Minibinder changes against a phage tail tube protein from Oceanospirillaceae

Target, phage tail tube protein (possibly one domain of it): MAKVAKKLYFDIPTIGRVNSLSGATFNPGGSKRDAVMADTGVAGFTEEPVAPSCEFKIVNTSDIDQNLLRNLVDVNVTVQDDNNKVWVINGAWMTEPPVLSGGEYSCKMQGISADLVK
Starting design, a 94-residue minibinder and the first reference: SNTDVKVKDIEKDGKTVEVQLFDKDGNKLLTLKREDGKLIAFNADGKEEDPKAIRRRWMKLVQDAAEENGPIELDGKKVTSSEYMQRFIVFLNQ

Co-folded model of the target and the binder:
Amino acid sequence: MAKVAKKLYFDIPTIGRVNSLSGATFNPGGSKRDAVMADTGVAGFTEEPVAPSCEFKIVNTSDIDQNLLRNLVDVNVTVQDDNNKVWVINGAWMTEPPVLSGGEYSCKMQGISADLVK
Amino acid sequence: SNTDVKVKDIEKDGKTVEVQLFDKDGNKLLTLKREDGKLIAFNADGKEEDPKAIRRRWMKLVQDAAEENGPIELDGKKVTSSEYMQRFIVFLNQ
């Protein structure tokens, strides 16, 4: 029976397994093609990688702080869904300073590439 | 402040082949260069180092500059850190 995955789990160096609350997302990235226009219409296209990204929230426990999260630079993040698909986001970093609100840090990360490893 | 950075992309045949990162005073801090498909990297003293170590420092410098000063200067133009990182990722993935 096929199961639609609804939960994402993140494993992040030094932090470990992240207890992600509602609103976690993962974009594996890919390629983006943009048309190259000429006076007479489309002459071709350019191709750009779209960086993989993820968003998640971390409960602000006593062992979590802003500096720990900001120092997550060029780390490999493992992403797993409910269907046992596993990706690795290579070279991930925090794209914005983590925001503490309501007892949680909201985190946004982007990486160089993502590989499906399982 | 001293976290301001400027980035210069050097192109050949429409592709970026070398990227250079400078401080606000114009001192070159880091270089990443692609030659025959191989990434090579240099520190501020011109000494070759592991490209992964240089990449990590590069990302950290850009992150710190963006948080403190807002837009990053790329080839004399202000760009967001997201726009800059997209161009950097294109170079890293060539």
No laboratory measurements went into this page; every structure and every effect on binding is a computational prediction.

The first mutant was K52H/K60D, two changes on the binder's helix 1. K52 made only marginal contact with the target's D74, while K60 sat close to the target's R70, positive charge facing positive charge. The double change is predicted to strongly destabilize the complex. The model no longer settled on a placement for the binder, so no new contacts can be read. Removing the like charge near R70 might have been expected to help, so the contacts do not explain this result, and the two changes cannot be separated. The reference was kept.

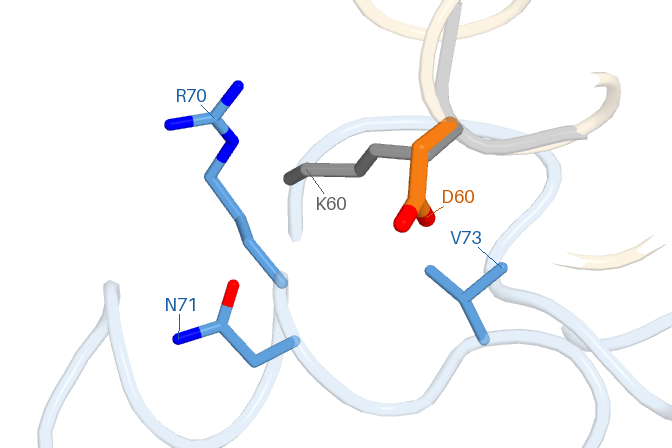
Close-up of K60D laid onto the earlier design's pose, with the old side chain in gray, the new one in orange and the target's R70, N71 and V73 in blue. These views use one predicted model apiece and draw its polar contacts as dashes; the discussion ignores those that don't recur across predictions.

The next mutant, E67D, shortened an acidic side chain on helix 1. E67 formed a salt bridge with the target's R70 and also rested against R70 and P97. The change is predicted to leave stability about the same, and the reference did not move. D67 kept the salt bridge and the contact with R70 but no longer touched P97. Probably the retained negative charge made up for the lost reach.

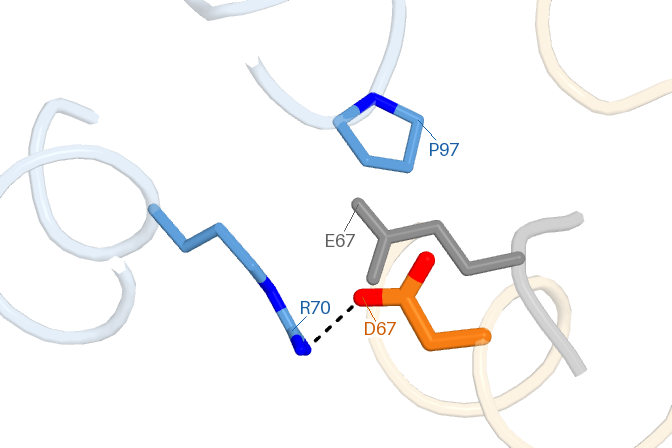
Close-up of E67D beside the target's R70 and P97.

M59I/E67L changed two helix 1 positions. M59 lay against the target's D74 and I112, and E67 again held R70 through its salt bridge. Together the changes are predicted to destabilize the complex by a large margin, with no dependable docking to inspect, and neither was carried forward. Leucine cannot pair with R70's charge, which may be part of the reason, but the share due to M59I is unknown.

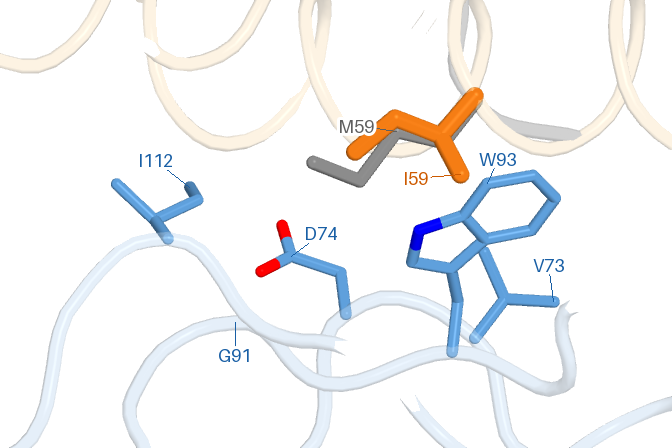
Close-up of M59I laid onto the earlier design's pose, near the target's V73, D74, G91, W93 and I112.

R55Y was a single change on helix 1. R55 formed a salt bridge with the target's D74, and its side chain also lay along I112. The mutant is predicted to be far less stable in complex than the reference, which therefore stayed in place. The modelled binder lost its defined position on the target. Tyrosine is large enough to make contacts but has no positive charge to offer D74, a likely reason for the loss.

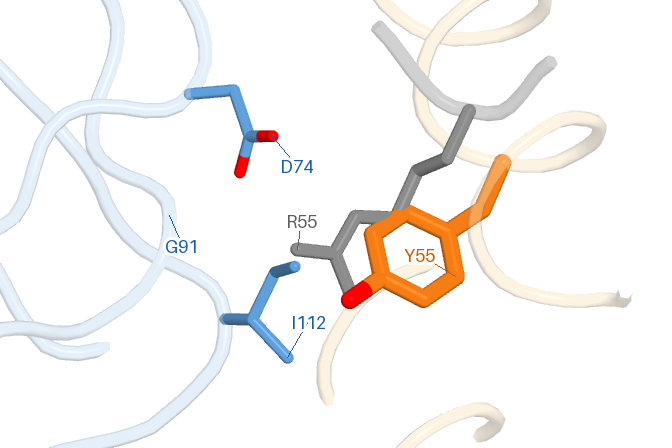
Close-up of R55Y, with the target's D74, G91 and I112.

L92T moved to helix 2, where L92 rested on the target's I112, a strand residue. This change, too, is predicted to strongly destabilize the complex, and it was dropped. The prediction gave no reliable interface for T92. Threonine is smaller and more polar than leucine, so it probably gives I112 a poorer greasy partner.

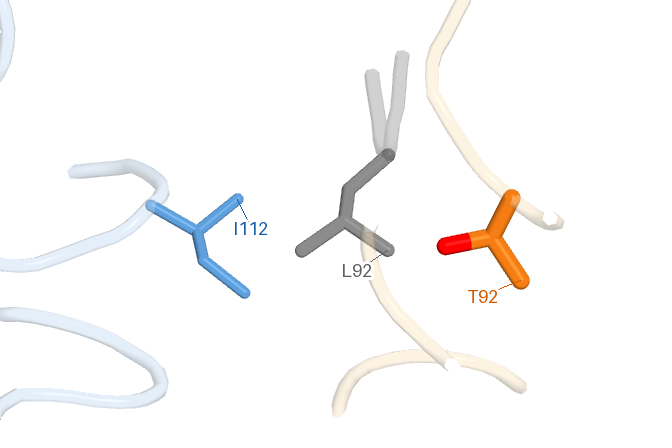
Close-up of L92T beside the target's I112.

M85T was another single change on helix 2. M85 covered the target's W93, a large aromatic residue on a strand. A strong destabilization of the complex is predicted, and M85 was retained. With the binding position uncertain, T85 has no contacts worth describing. The smaller, more polar side chain probably covers W93 less well.

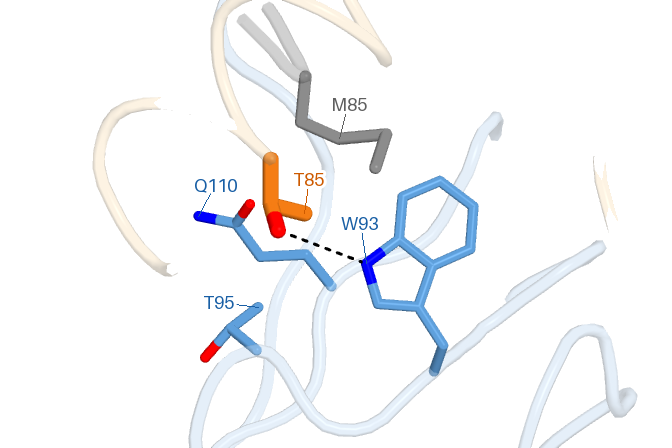
Close-up of M85T, with the target's W93, T95 and Q110.

E67D/M85F paired the shorter acid on helix 1 with an aromatic side chain on helix 2. In the reference, E67 bridged to the target's R70 and M85 covered W93. The pair is predicted to be neutral for the complex, so the reference was unchanged. D67 kept its salt bridge, F85 still lay against W93, and the binder's Q63 now touched R70. Phenylalanine is hydrophobic like methionine, which probably lets it serve the same role.

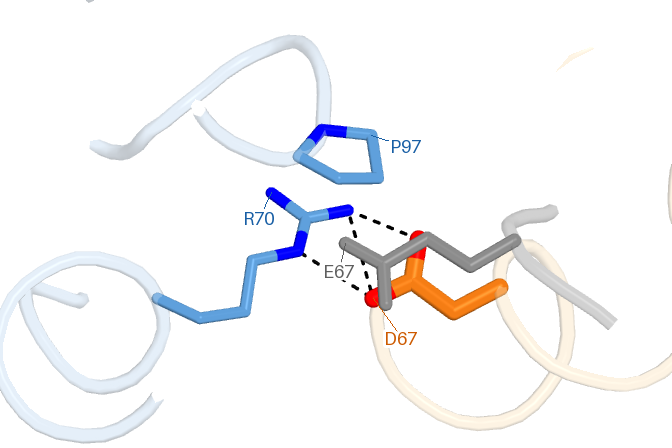
Close-up of E67D beside the target's R70 and P97.

M59I/Q63E altered two neighboring contact positions on helix 1. M59 touched the target's D74 and I112; Q63 lay on W93 and its side chain hydrogen-bonded to the backbone of M94. The mutant is predicted to strongly destabilize the complex, and both original residues stayed. No trustworthy placement emerged. Q63E swaps a neutral amide for a negative charge, which may not suit this site, though M59I could be equally responsible.

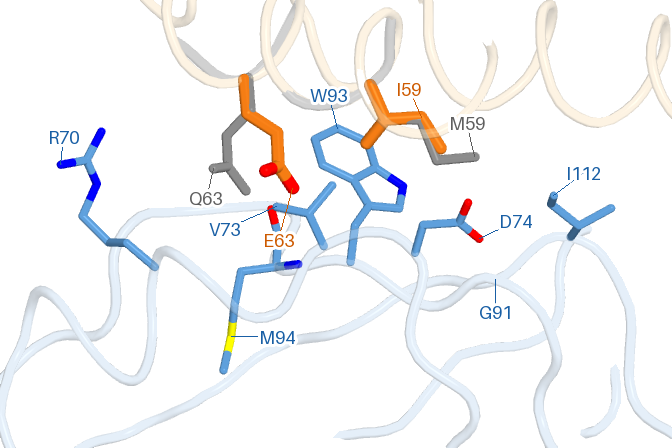
Close-up of M59I and Q63E laid onto the earlier design's pose, near the target's R70, V73, D74, G91, W93, M94 and I112.

E67N replaced the acid on helix 1 with a neutral amide. As before, E67 held the target's R70 by a salt bridge and touched P97. The change is predicted to stabilize the complex, and N67 became part of the reference. Its side chain hydrogen-bonded to the backbone of R70 while still touching R70 and P97. The binder's R56, Q63 and Q86 also gained hydrogen bonds to the backbone of D74, L72 and A51, respectively. Since D67 is equally short but brought no gain, the amide itself is the likelier cause.

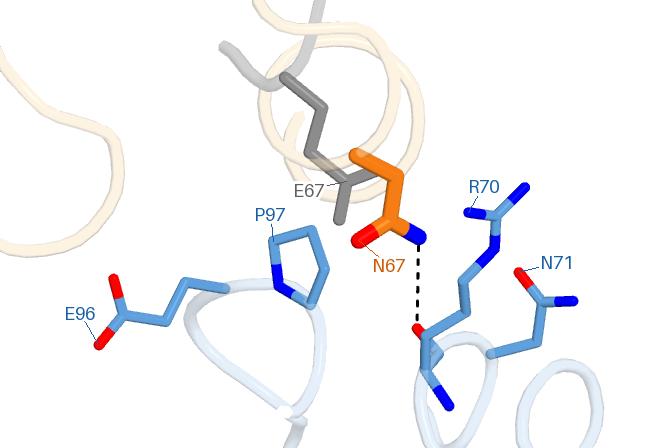
Close-up of E67N, with the target's R70, N71, E96 and P97.

V62A/M85E combined a trimmed side chain on helix 1 with an acid on helix 2. V62 only grazed the target's W93, whereas M85 covered it. The pair is predicted to destabilize the complex severely, leaving the reference with N67 as it was. The binder had no well-defined pose. A charged residue is a poor match for W93's hydrophobic surface, which probably contributed, but V62A was not tested alone.

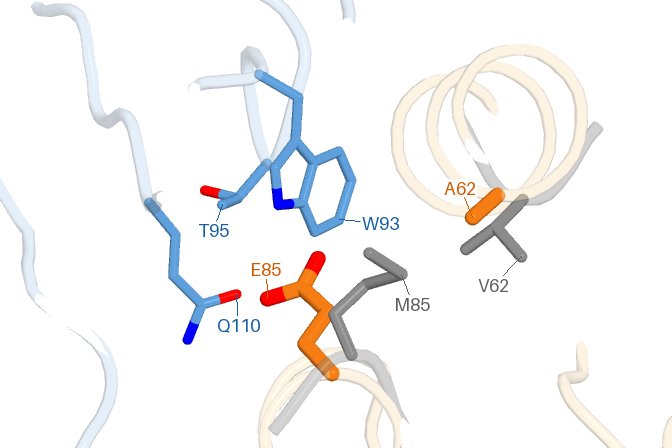
Close-up of V62A and M85E laid onto the earlier design's pose, near the target's W93, T95 and Q110.

R56K/K60R exchanged one basic residue for another at two helix 1 positions. R56 hydrogen-bonded to the backbone of the target's V73 and D74 and lay against D74; K60 hydrogen-bonded to N71. The mutant is predicted to destabilize the complex, and neither change was adopted. K56 still touched D74 but made no hydrogen bond, while R60 kept N71 and added contact with V73. The binder's D64 gained a salt bridge with R70, yet Q63 lost its bonds to the backbone of R70 and L72, and Q86 lost its bond to A51. Lysine has fewer hydrogen-bonding groups than arginine, which may explain part of the loss.

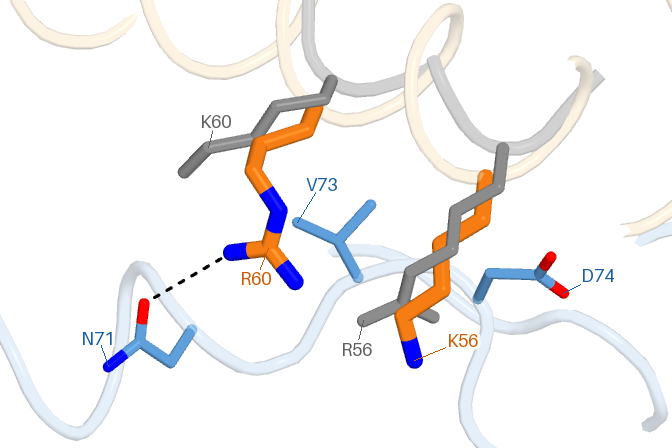
Close-up of R56K and K60R, with the target's N71, V73 and D74.

Q63H/N93V touched both helices. Q63's side chain hydrogen-bonded to the backbone of the target's R70, L72 and M94 and lay against N71 and W93; N93, on helix 2, made slight contact with I112. Together the changes are predicted to strongly destabilize the complex, and the reference was retained. The model could not place this binder with any certainty. Histidine lacks glutamine's amide, a possible reason, but N93V clouds the comparison.

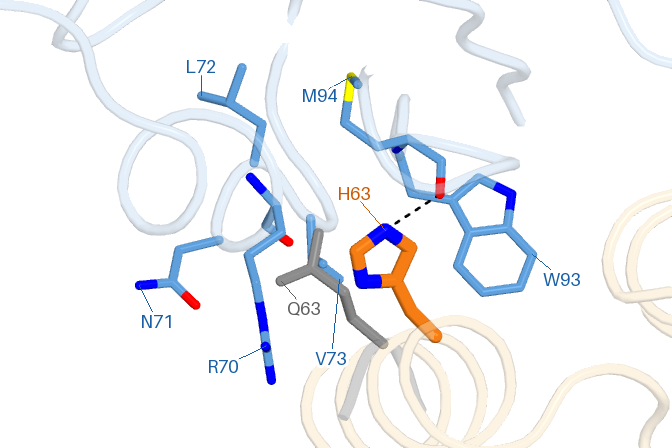
Close-up of Q63H, with the target's R70, N71, L72, V73, W93 and M94.

Q63Y tested the same helix 1 position by itself, with the same set of backbone hydrogen bonds and contacts at stake. The change is predicted to destabilize the complex strongly, so Q63 stayed. Its binding position was again unresolved. Tyrosine is bulkier and also has no amide, so it probably cannot replace glutamine among these backbone groups.

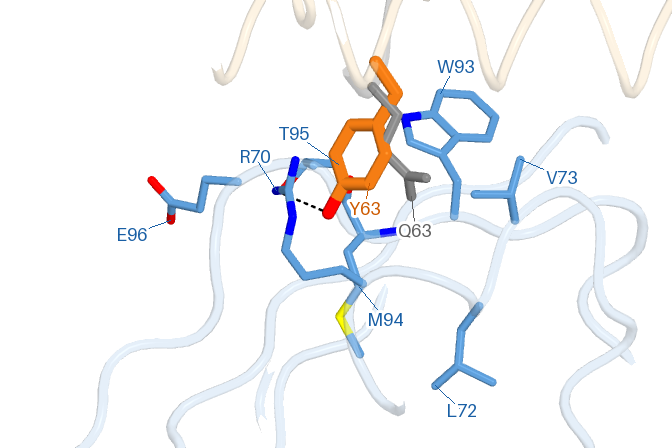
Close-up of Q63Y, with the target's R70, L72, V73, W93, M94, T95 and E96.

M59I/S81Q changed one residue on each helix. M59 now lay against the target's D74 and W93, while S81 touched W93 and hydrogen-bonded to the backbone of T95. The prediction is a large destabilization of the complex, and the reference remained the same. No firm contacts could be assigned. Isoleucine is branched and less flexible than methionine, which may matter here, but the fault could also lie with S81Q.

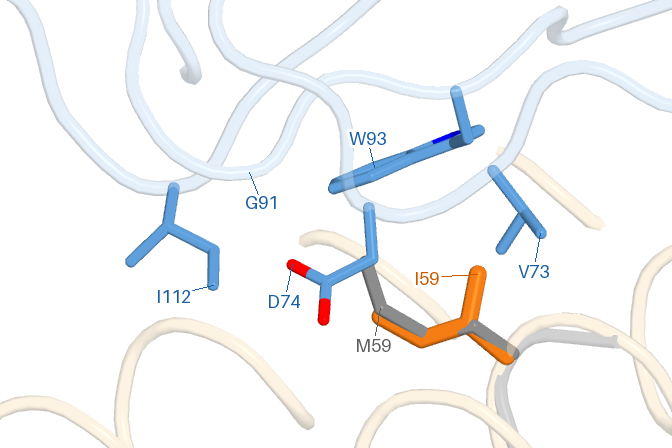
Close-up of M59I, with the target's V73, D74, G91, W93 and I112.

R56H/S82N also spanned both helices. R56 bonded to the backbone of the target's V73 and D74 and touched D74; S82, on helix 2, hardly met Q110. The pair is predicted to stabilize the complex, and both changes joined the reference. H56 hydrogen-bonded to D74 itself, and N82 reached T95, touching it and bonding to its backbone. N67 gained hydrogen bonds with R70 and N71, although S81 and Q86 lost theirs to the backbone of T95 and A51. N82's larger polar side chain probably helped it engage T95, but the gain cannot be divided between the changes.

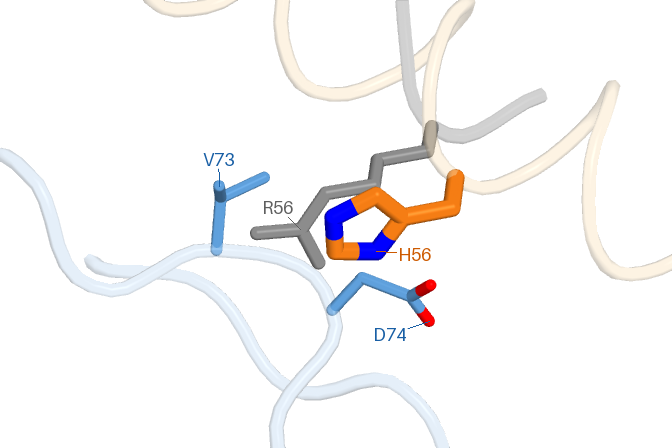
Close-up of R56H beside the target's V73 and D74.

F88L was a single change on helix 2, at a position with no lasting contact to the target. It is predicted to destabilize the complex, and F88 was kept. L88 made no steady target contact either, so the interface does not explain the result. The smaller, non-aromatic side chain may have disturbed packing within the binder, but that is only a guess.

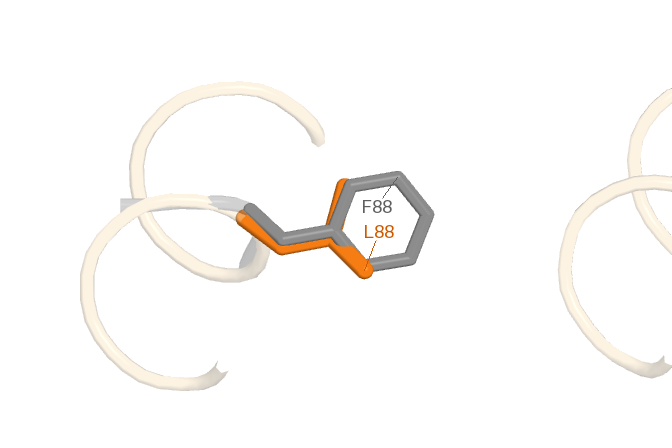
Close-up of F88L, where no target residue is close enough to be drawn.

S81K/I89V made two changes on helix 2. S81 had no steady contact in the current reference, and I89 lay against the target's A51, W93 and I112. The mutant is predicted to stabilize the complex, and K81 and V89 were carried forward. K81 hydrogen-bonded to the backbone of M94 and touched T95. V89 kept W93 and I112 but gave up A51, while the binder's M59 regained I112. The longer, polar K81 probably reached groups that serine could not, though I89V may have contributed.

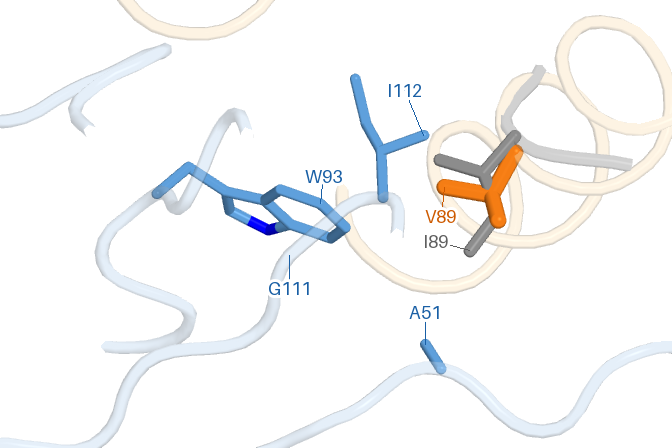
Close-up of I89V, with the target's A51, W93, G111 and I112.

H56K/K60V returned to helix 1. H56 hydrogen-bonded to the target's D74 and lay against it, and K60 rested on V73. Together these changes are predicted to destabilize the complex, and they were not adopted. K56 bonded to the backbone of V73 and still touched D74, while V60 scarcely met V73. M59 shifted from I112 to V73, and Q63 lost its hydrogen bonds to the backbone of R70 and L72. Those lost bonds are a plausible reason, but the changes cannot be judged separately.

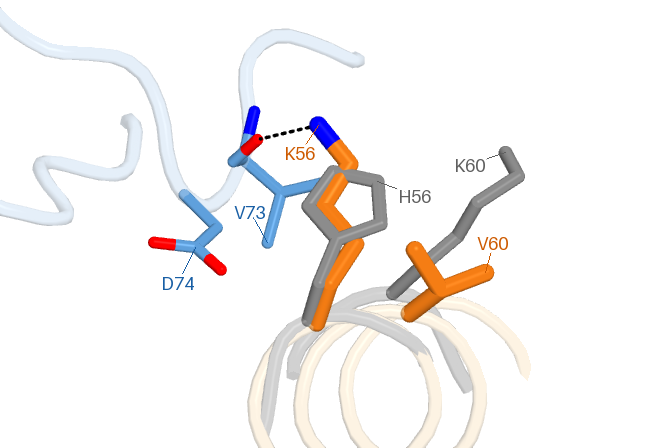
Close-up of H56K and K60V beside the target's V73 and D74.

The best design overall is therefore the S81K/I89V mutant, which also carries E67N, R56H and S82N. Compared with the starting design, it is predicted to stabilize the complex by a large margin.

Best design: SNTDVKVKDIEKDGKTVEVQLFDKDGNKLLTLKREDGKLIAFNADGKEEDPKAIRHRWMKLVQDAANENGPIELDGKKVTKNEYMQRFVVFLNQ

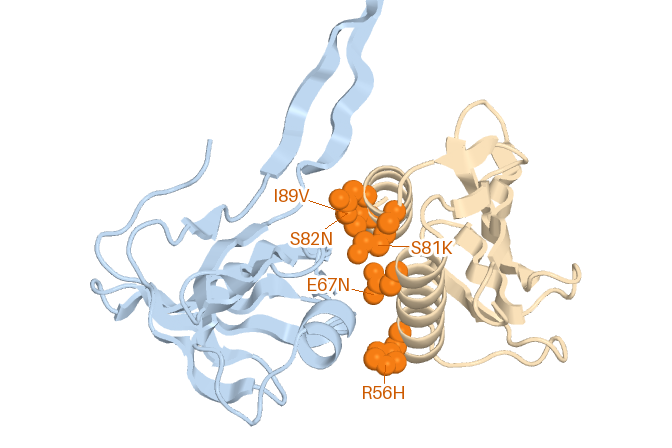
The whole complex, with the target in pale blue, the binder in pale orange and the side chains that differ from the starting design as orange spheres.

The predictions favor a binder that combines hydrophobic cover with well-placed polar side chains. On helix 2, M85 faces the target's W93, V89 faces W93 and I112, and L92 faces I112. These positions call for hydrophobic residues: threonine failed alone at 85 and 92, and glutamate failed at 85 alongside another change. Phenylalanine at 85 appeared tolerable, though only in combination with E67D. M59, which touches D74, W93 and I112, is best left alone, since every mutant with isoleucine there did badly, always with a second change present.

On helix 1, R55 should keep its positive charge for the target's D74. Position 56 also needs a polar partner for D74; histidine is the favored choice, and lysine did worse in both pairs that included it. Q63 should stay glutamine, whose side chain bonds to the backbone of R70 and L72; tyrosine failed alone, and histidine and glutamate failed in pairs. At position 67, a small amide looks better than either acid near R70, while leucine is doubtful. K60 is best kept, although none of its replacements was tested alone.

Near the target's M94 and T95, polar side chains that can reach the backbone, such as K81 and N82, are favored, though each arrived with another change. Finally, F88 deserves care despite touching nothing on the target: contact with the target is not the only thing that can matter.